Designing a minibinder against a Chroococcidiopsis methyltransferase

An arginine stands between two valines on a strand of methyltransferase type 11 from Chroococcidiopsis, placing a long, positively charged side chain amid hydrophobic ones. This strand and the neighboring helix form the site for a 65-residue minibinder. All structures and binding outcomes described here are computed predictions, not measurements.

Target sequence: MTIEYPFWLDYKTWSTPRWKCSIARRGLSMPMKVAVKYGVVKPSSLLLDFGCGRGEDLEHLQKLDISCVGFDPYWKYDLALLQPTDCISCIYVINTIESAIERTEVLQYCWELTRRSLVVAVRTDGRGERLTSIGTYQKYYSQAEFSSFIAQSLGVVRVEFPKPGVAFIHKK

Starting binder: MKEVSDEEHNELVEFASKLEREMDKIKVVVRVKHKGDYLLIPLSDEDFEEFKKKFPDVDIEVIKV

Structure prediction before any mutation:
């Protein structure tokens, strides 16, 4: 059984410099904090942080004794890490992707790898889409748009929305 | 938003499991609340009309695609 990797895992195929979206933080990102608070991300389960950037969330999760690994097409390219996992996070990845088809494919890919729960977060603090001054792409989501994106990408699903722009999608 | 019962939720899931999914025919997404979570159901116009006939008393939110 052979699985071909999606072309968009090769950052050289990207039309914008998505790696410039990665920033330093003093603590967990808001979506990851919420995921820990709600017990979706927890010590008894391995987390794969898809699109982990420079690994800021991973560093803080490890301080909480949470087993986690991270993959990033630019910052941490190790295809061996892309395996079925109890919990997968896809935080602020979707909103950096210019192609609607690719956004769907990324979500579907993460969902296929998810055994229990997928944490997805997108930007909601603006409207529409724009190119930033450093050449990155940003798409902002309303709550309706985010729900629609999830359902159109994954079909019938059960979802928790603990905060605007944050979804916990559960396998059952 | 009024939550559905466990029985209503199971009926909704069964209804959704019988749908033929063609992504280009999806016109609405229905949101239904159950035990604090949401069930999201993407539907064509035809399937949405059938949904409304079968579940007239279920409190839903409708999102146009």
């Amino acid at each position: 059984m052979t699985i071909e990797y999606p072309f968009w895992l090769d950052y050289k195929t990207w039309s914008t410099p998505r790696w410039k979206c990665s920033i330093a933080r003093r603590g967990l990102s808001m979506p990851m904090k919420v995921a820990v608070k709600y017990g979706v991300v927890k010590p008894s389960s391995l987390l794969l942080d898809f699109g982990c950037g420079r690994g800021e969330d991973l560093e803080h999760l490890q301080k909480l004794d949470i087993s986690c690994v991270g993959f990033d097409p630019y910052w941490k390219y190790d295809l061996a890490l892309l395996q079925p996992t109890d919990c997968i996070s896809c935080i602020y990845v979707i909103n950096t992707i210019e192609s609607a088809i690719e956004r769907t494919e990324v979500l579907q890919y993460c969902w296929e790898l998810t055994r229990r729960s997928l944490v997805v977060a997108v930007r909601t603090d603006g409207r529409g889409e724009r190119l930033t001054s450093i050449g990155t792409y940003q798409k902002y989501y309303s709550q309706a748009e985010f729900s629609s994106f999830i359902a159109q990408s994954l079909g019938v699903v059960r979802v928790e929305f603990p905060k605007p722009g944050v979804a916990f999608i559960h396998k059952k | 938003m009024k939550e559905v019962s466990d029985e209503e939720h199971n009926e909704l899931v069964e209804f959704a499991s019988k749908l033929e999914r063609e992504m280009d025919k999806i016109k609405v997404v229905v949101r239904v609340k159950h035990k604090g979570d949401y069930l999201l159901i993407p539907l064509s116009d035809e399937d949405f009309e059938e949904f409304k006939k079968k579940f007239p008393d279920v409190d839903i939110e409708v999102i146009k695609v």

Residues numbered up to 65 below belong to the binder, and those above 100 to the target. The binder's second strand pairs with the target strand through backbone hydrogen bonds, Y38 to V159 and L40 to V157, on either side of the arginine, R158. Each variant is made from and compared with the current lead, initially the starting binder.

I41, on the binder's second strand, rests against target V156. What does shortening it with I41V do?

Prediction: Modelled binding is about the same, and I41 stays. Valine still reaches V156. Binder H9 and H34 lose their hydrogen bonds to R158 at no evident cost.

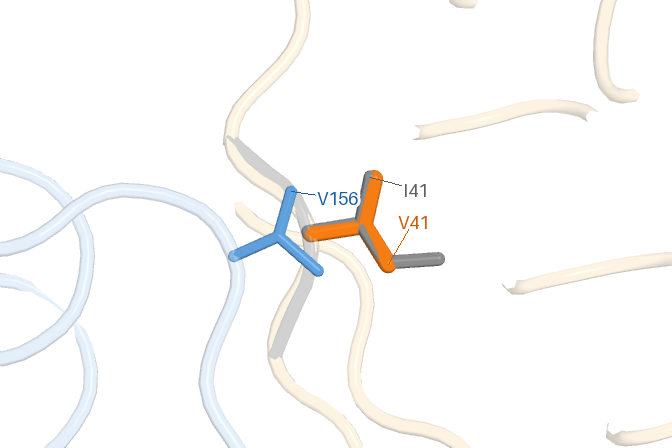
I41V beside target V156, with the old side chain gray, the new one orange and target residues blue. Each close-up shows one of several predicted models, with close polar atoms joined by dashes; a bond that most other predictions lack is treated as absent in the text.

M23 lies in a binder loop against target Q152. How does M23L fare?

Prediction: The substitution is predicted to leave binding essentially unchanged and is set aside. Leucine only grazes Q152, suggesting that this packing contributes little.

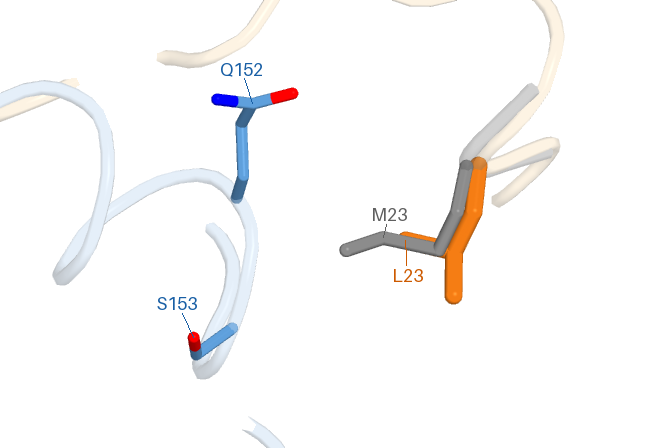
M23L with target Q152 and S153.

A16 in the first helix touches V156. On the pairing strand, Y38 meets F161, while L40 nestles among S147, I150, A151, V157 and V159. What follows from A16T, Y38Q and L40V together?

Prediction: The variant is predicted to diminish binding greatly, and no reliable pose emerges. A shorter side chain at 40 and a polar one at 38 may weaken hydrophobic packing, but their effects cannot be separated from A16T.

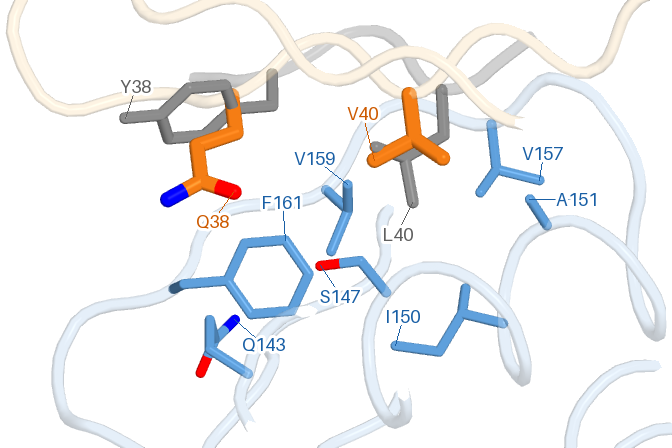
L40V and Y38Q with target residues including I150, A151, V157, V159 and F161.

D37, on the second strand, forms a salt bridge with R158 near the like-charged E160. L40 spans the target's helix and strand, and terminal V65 touches Q152. What about D37W, L40Y and V65T?

Prediction: Computed binding falls sharply, leaving the binder's placement uncertain. Tyrosine may be too bulky for the space leucine occupies, although the other substitutions could contribute.

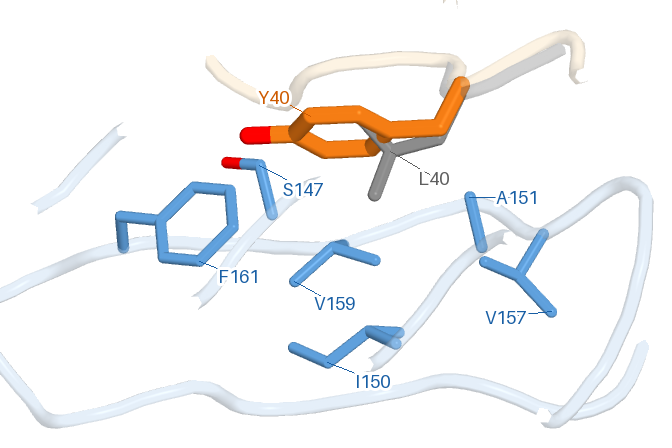
L40Y laid onto the earlier pose, with target S147, I150, A151, V157, V159 and F161.

H34, on the first strand, hydrogen bonds to R158, while Y38 lies against F161 and L39 against V156. What is the effect of H34Q, Y38Q and L39M?

Prediction: Together they are predicted to diminish binding severely. Q38 and M39 keep their predecessors' partners, but Q34 only brushes R158. The contacts of M23 with Q152, R31 with S147 and L40 with I150 disappear. Strand pairing survives, so poorer side-chain fit is a plausible cause.

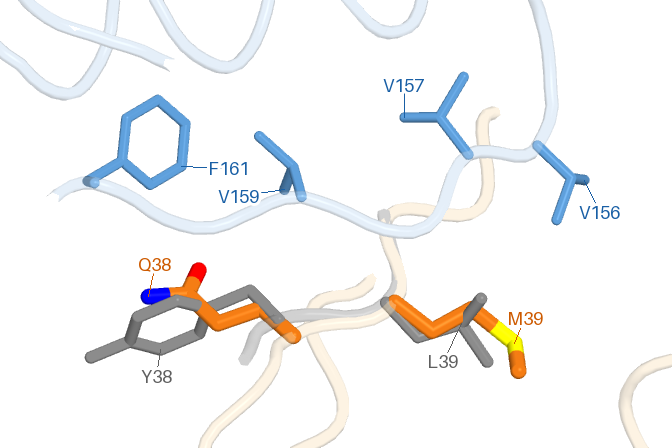
Y38Q and L39M with target V156, V157, V159 and F161.

Binder D37 sits between an attractive charge, R158, and a repulsive one, E160. What happens with the uncharged ring of D37Y?

Prediction: Little change in binding is expected, and the current lead stands. Tyrosine lies against R158, E160 and H170, while L40 loses touch with S147. New packing and relief from repulsion may offset the lost salt bridge.

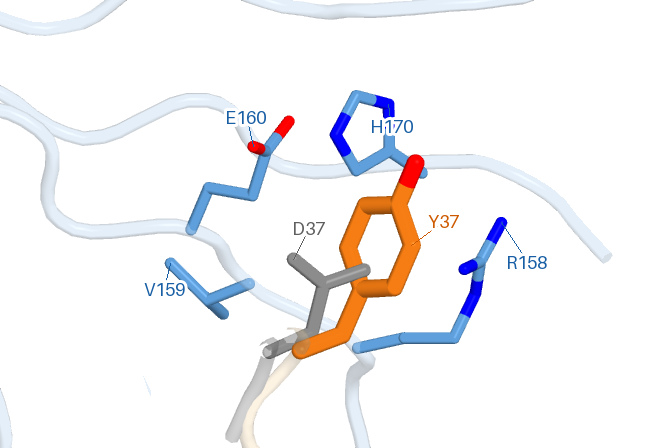
D37Y with target R158, V159, E160 and H170.

A16 contacts target V156, and both H34 and D37 make polar interactions with R158. How does the binder respond to A16F, H34D and D37F?

Prediction: Binding is predicted to hold roughly level, so none is kept. F16 still meets V156, and F37 covers R158, E160 and H170. D34 has no stable partner, and the hydrogen bonds from H9 to R158 and R31 to S147 vanish. Aromatic packing perhaps balances these losses.

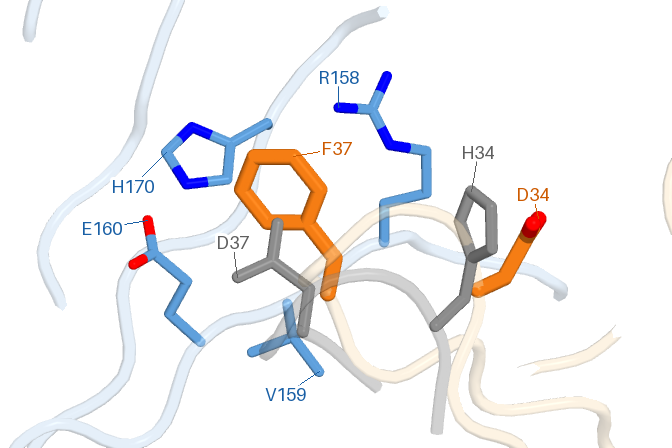
D37F and H34D with target R158, V159, E160 and H170.

D37E keeps the charge that pairs with target R158 and lengthens the side chain by a methylene group. Does that matter?

Prediction: D37E is predicted to boost binding, and this variant becomes the current lead. Both the salt bridge and the proximity to E160 persist, so the contacts offer no clear explanation. The longer side chain may meet the arginine more comfortably.

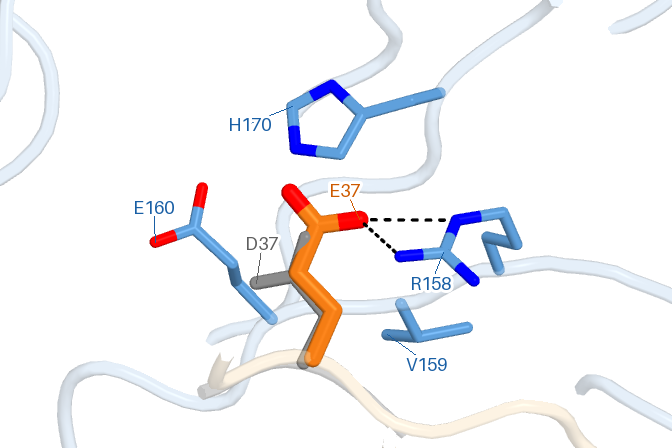
D37E with target R158, V159, E160 and H170.

I63, on the binder's third strand, touches A144 in the target helix. What does I63Y bring?

Prediction: Tyrosine is predicted to diminish binding, even though it reaches S147 as well as A144. The contacts do not explain the loss, though a large ring may fit this helix surface less well.

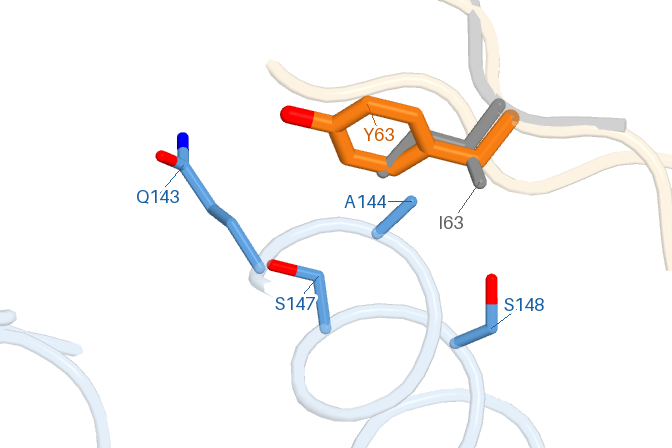
I63Y with target Q143, A144, S147 and S148.

M23 touches Q152, Y38 pairs with V159 and leans on F161, and E50 in the second helix has no lasting target contact. What comes of M23P, Y38L and E50K?

Prediction: The combination is predicted to boost binding, and all three join E37 in the current lead. L38 preserves the backbone pairing and F161 contact, while neither P23 nor K50 steadily engages the target. Binder R21 gains a hydrogen bond to the S153 backbone, possibly because proline reshapes the loop, but no single substitution can be credited.

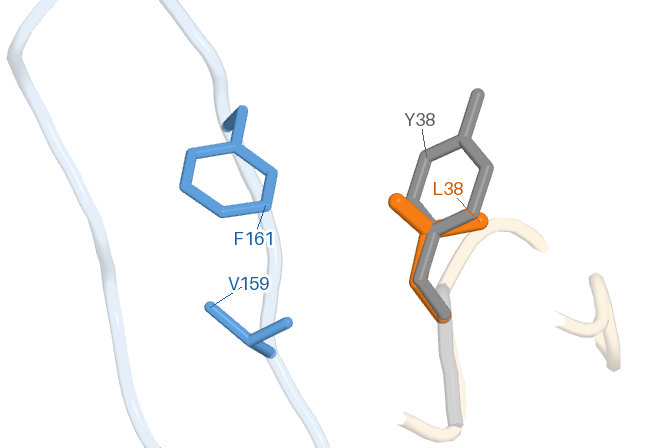
Y38L with target V159 and F161.

A16 meets V156, L38 meets V159 and F161, and P42 on the second strand fits against A151, G155 and V156. How do A16V, L38I and P42F perform?

Prediction: A steep drop in binding is computed, with no dependable pose. Phenylalanine may crowd the spot that compact proline fills, although the branched replacements at 16 and 38 could also interfere.

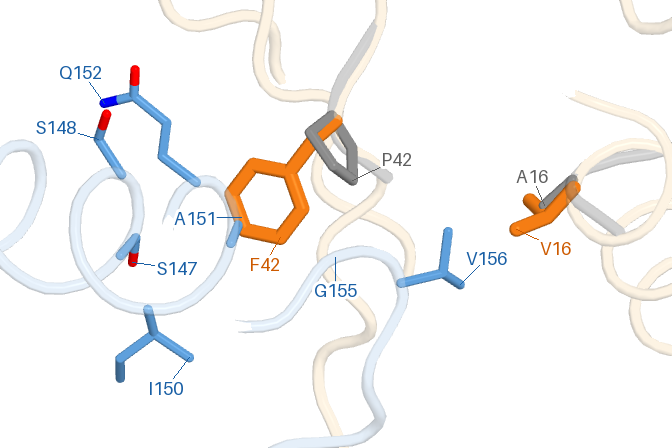
P42F and A16V laid onto the earlier pose, with target residues including A151, G155 and V156.

L39 sits within the pairing strand, against target V156. What does L39K do on its own?

Prediction: This substitution is predicted to diminish binding drastically, and the binder cannot be placed with confidence. The likely reason is that a charged group is poorly accommodated beside the hydrophobic valine.

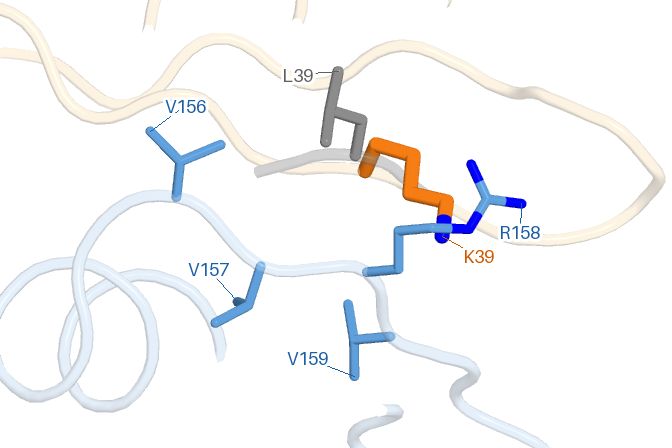
L39K laid onto the earlier pose, with target V156, V157, R158 and V159.

H9, in the first helix, both touches and hydrogen bonds to target R158. What changes with H9F?

Prediction: Predicted binding hardly moves, and histidine stays. Phenylalanine still lies against R158, but the hydrogen bonds from positions 9 and 34 go, as does E37's packing there. Those bonds appear dispensable, perhaps because water can replace them.

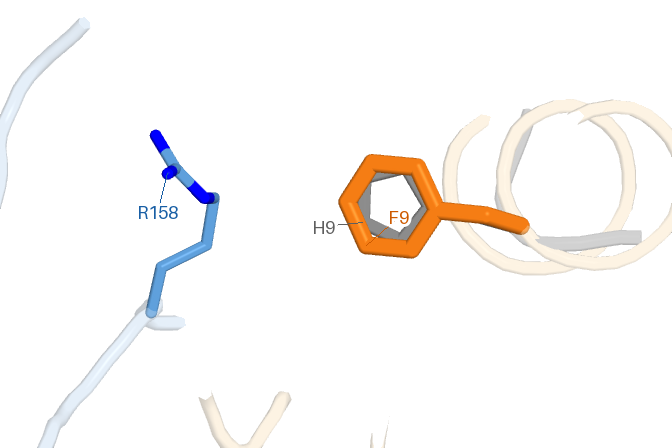
H9F beside target R158.

L38 pairs with V159 through its backbone and meets F161 with its side chain. What is the result of L38F?

Prediction: The two are modelled to bind about equally, so leucine remains. Phenylalanine keeps the same interactions, suggesting that F161 accepts either an aliphatic or an aromatic neighbor.

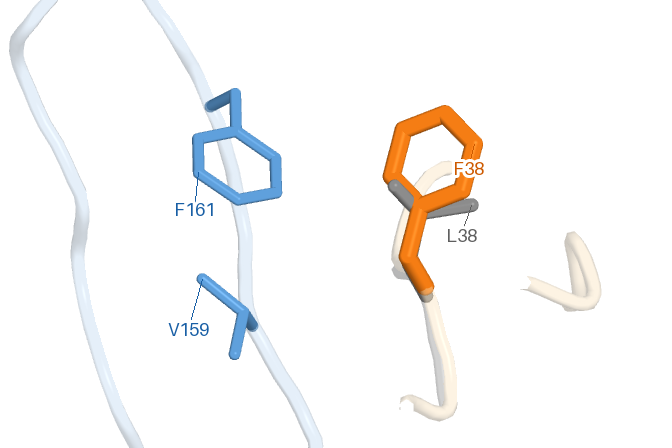
L38F with target V159 and F161.

E37 forms its salt bridge with R158 close to E160. What if E37Q removes the charge while preserving the length?

Prediction: No appreciable shift in binding is predicted, and glutamate is retained. Glutamine hydrogen bonds to R158 and rests against both R158 and E160. Reach and polar contact therefore seem more important here than negative charge.

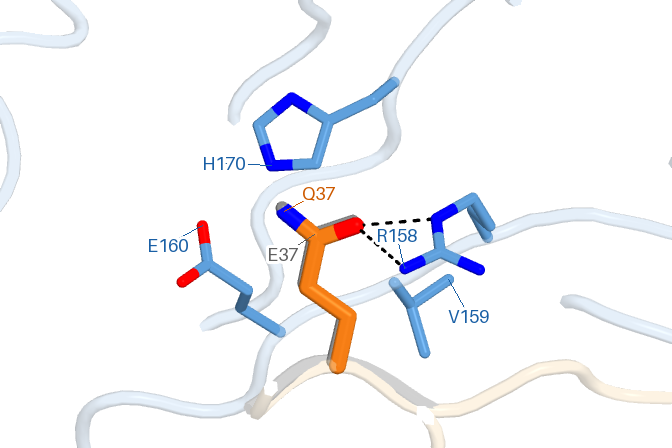
E37Q with target R158, V159, E160 and H170.

In the binder loop, E20 has no stable target partner and R21 hydrogen bonds to the S153 backbone. On the first strand, R31 hydrogen bonds to S147. What do E20K, R21Y and R31I do together?

Prediction: They are predicted to boost binding and pass into the current lead. Y21 hydrogen bonds to Q108 and the backbones of Q152 and S153, while lying against Q152 and G155. Binder I26 also reaches Q152, L40 loses I150, and neither K20 nor I31 holds a target contact. Tyrosine's pairing of a ring with a hydroxyl plausibly explains the gain, though it is not tested alone.

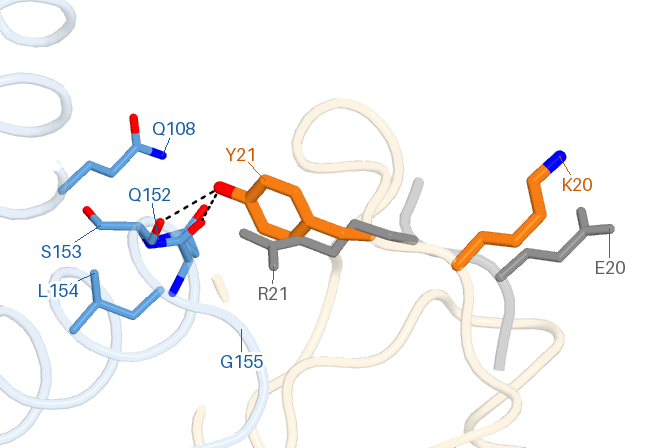
R21Y and E20K with target Q108, Q152, S153, L154 and G155.

Y21 now engages Q108 and the end of the target helix, while first-strand V29 and second-strand P42 both touch A151. Where do Y21L, V29I and P42F take the design?

Prediction: Binding is expected to diminish greatly, and no trustworthy pose is found. Leucine cannot make tyrosine's side-chain hydrogen bonds, and added bulk may crowd A151. P42F again accompanies a large loss, which casts suspicion on it without isolating it.

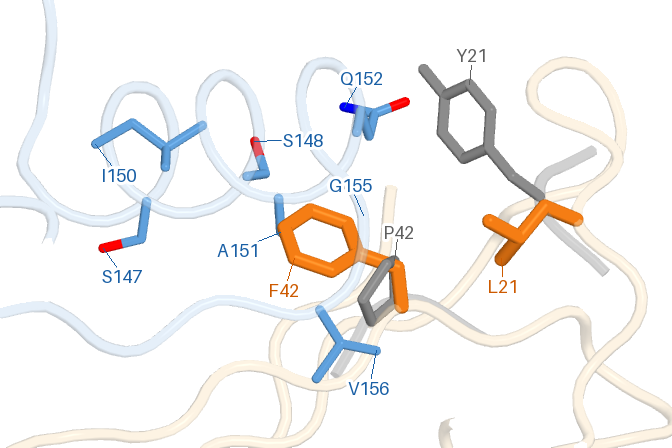
Y21L and P42F laid onto the earlier pose, with target residues including A151, Q152, G155 and V156.

In the current lead, H9 only skims R158, Y21 bonds to Q108, Q152 and S153, and V65 touches Q152. What is the outcome of H9K, Y21Q and V65N?

Prediction: This variant is predicted to diminish binding. N65 hydrogen bonds to S148 and Q152, and L40 regains I150, but K9 and Q21 find no steady partners. A16 also leaves V156, and H34 loses its bonds to R158. The new interactions may be too little to replace the tyrosine's.

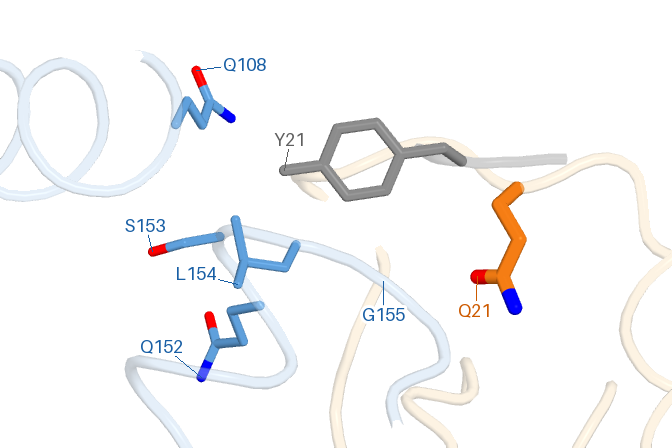
Y21Q with target Q108, Q152, S153, L154 and G155.

H34 has both backbone and side-chain hydrogen bonding with target R158. How does H34W compare?

Prediction: Computed binding is much the same, and the current lead is unchanged. Tryptophan makes no persistent target contact, again suggesting that the histidine's bonds add little.

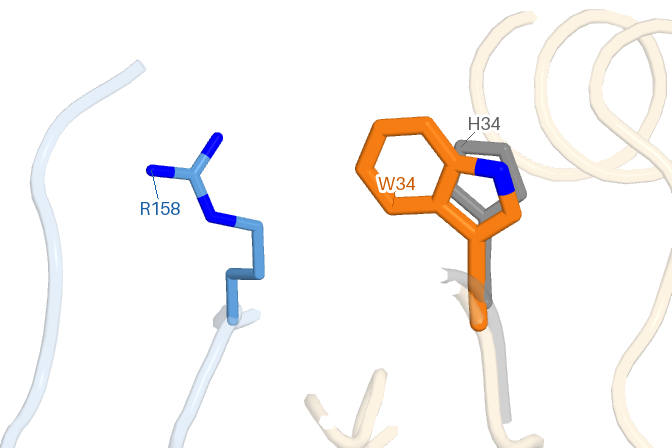
H34W beside target R158.

The best design overall carries E20K, R21Y, M23P, R31I, D37E, Y38L and E50K. It is predicted to bind far better than the starting binder, and its interface is modelled with confidence.

Final binder: MKEVSDEEHNELVEFASKLKYEPDKIKVVVIVKHKGELLLIPLSDEDFEKFKKKFPDVDIEVIKV

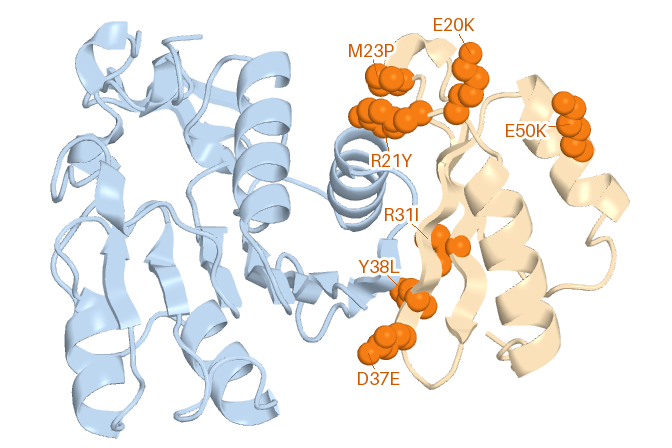
The final complex, with the target pale blue, the binder pale orange and side chains that differ from the start as orange spheres.

The predictions favor a binder strand that pairs with target V157 and V159 and presents hydrophobic side chains: leucine or phenylalanine at 38 against F161, leucine at 39 against V156, leucine at 40 between helix and strand, and compact proline at 42 beside A151 and G155. Around this core, they favor glutamate or glutamine at 37 to reach R158, isoleucine over tyrosine at 63, and probably tyrosine at 21 to engage Q108 and the helix end. Hydrogen bonds to R158 from positions 9 and 34 appear optional.

The clearest thing to avoid is lysine at 39. The predictions also disfavor variants with glutamine at 38, valine or tyrosine at 40, or phenylalanine at 42, although each of these appears only alongside other substitutions.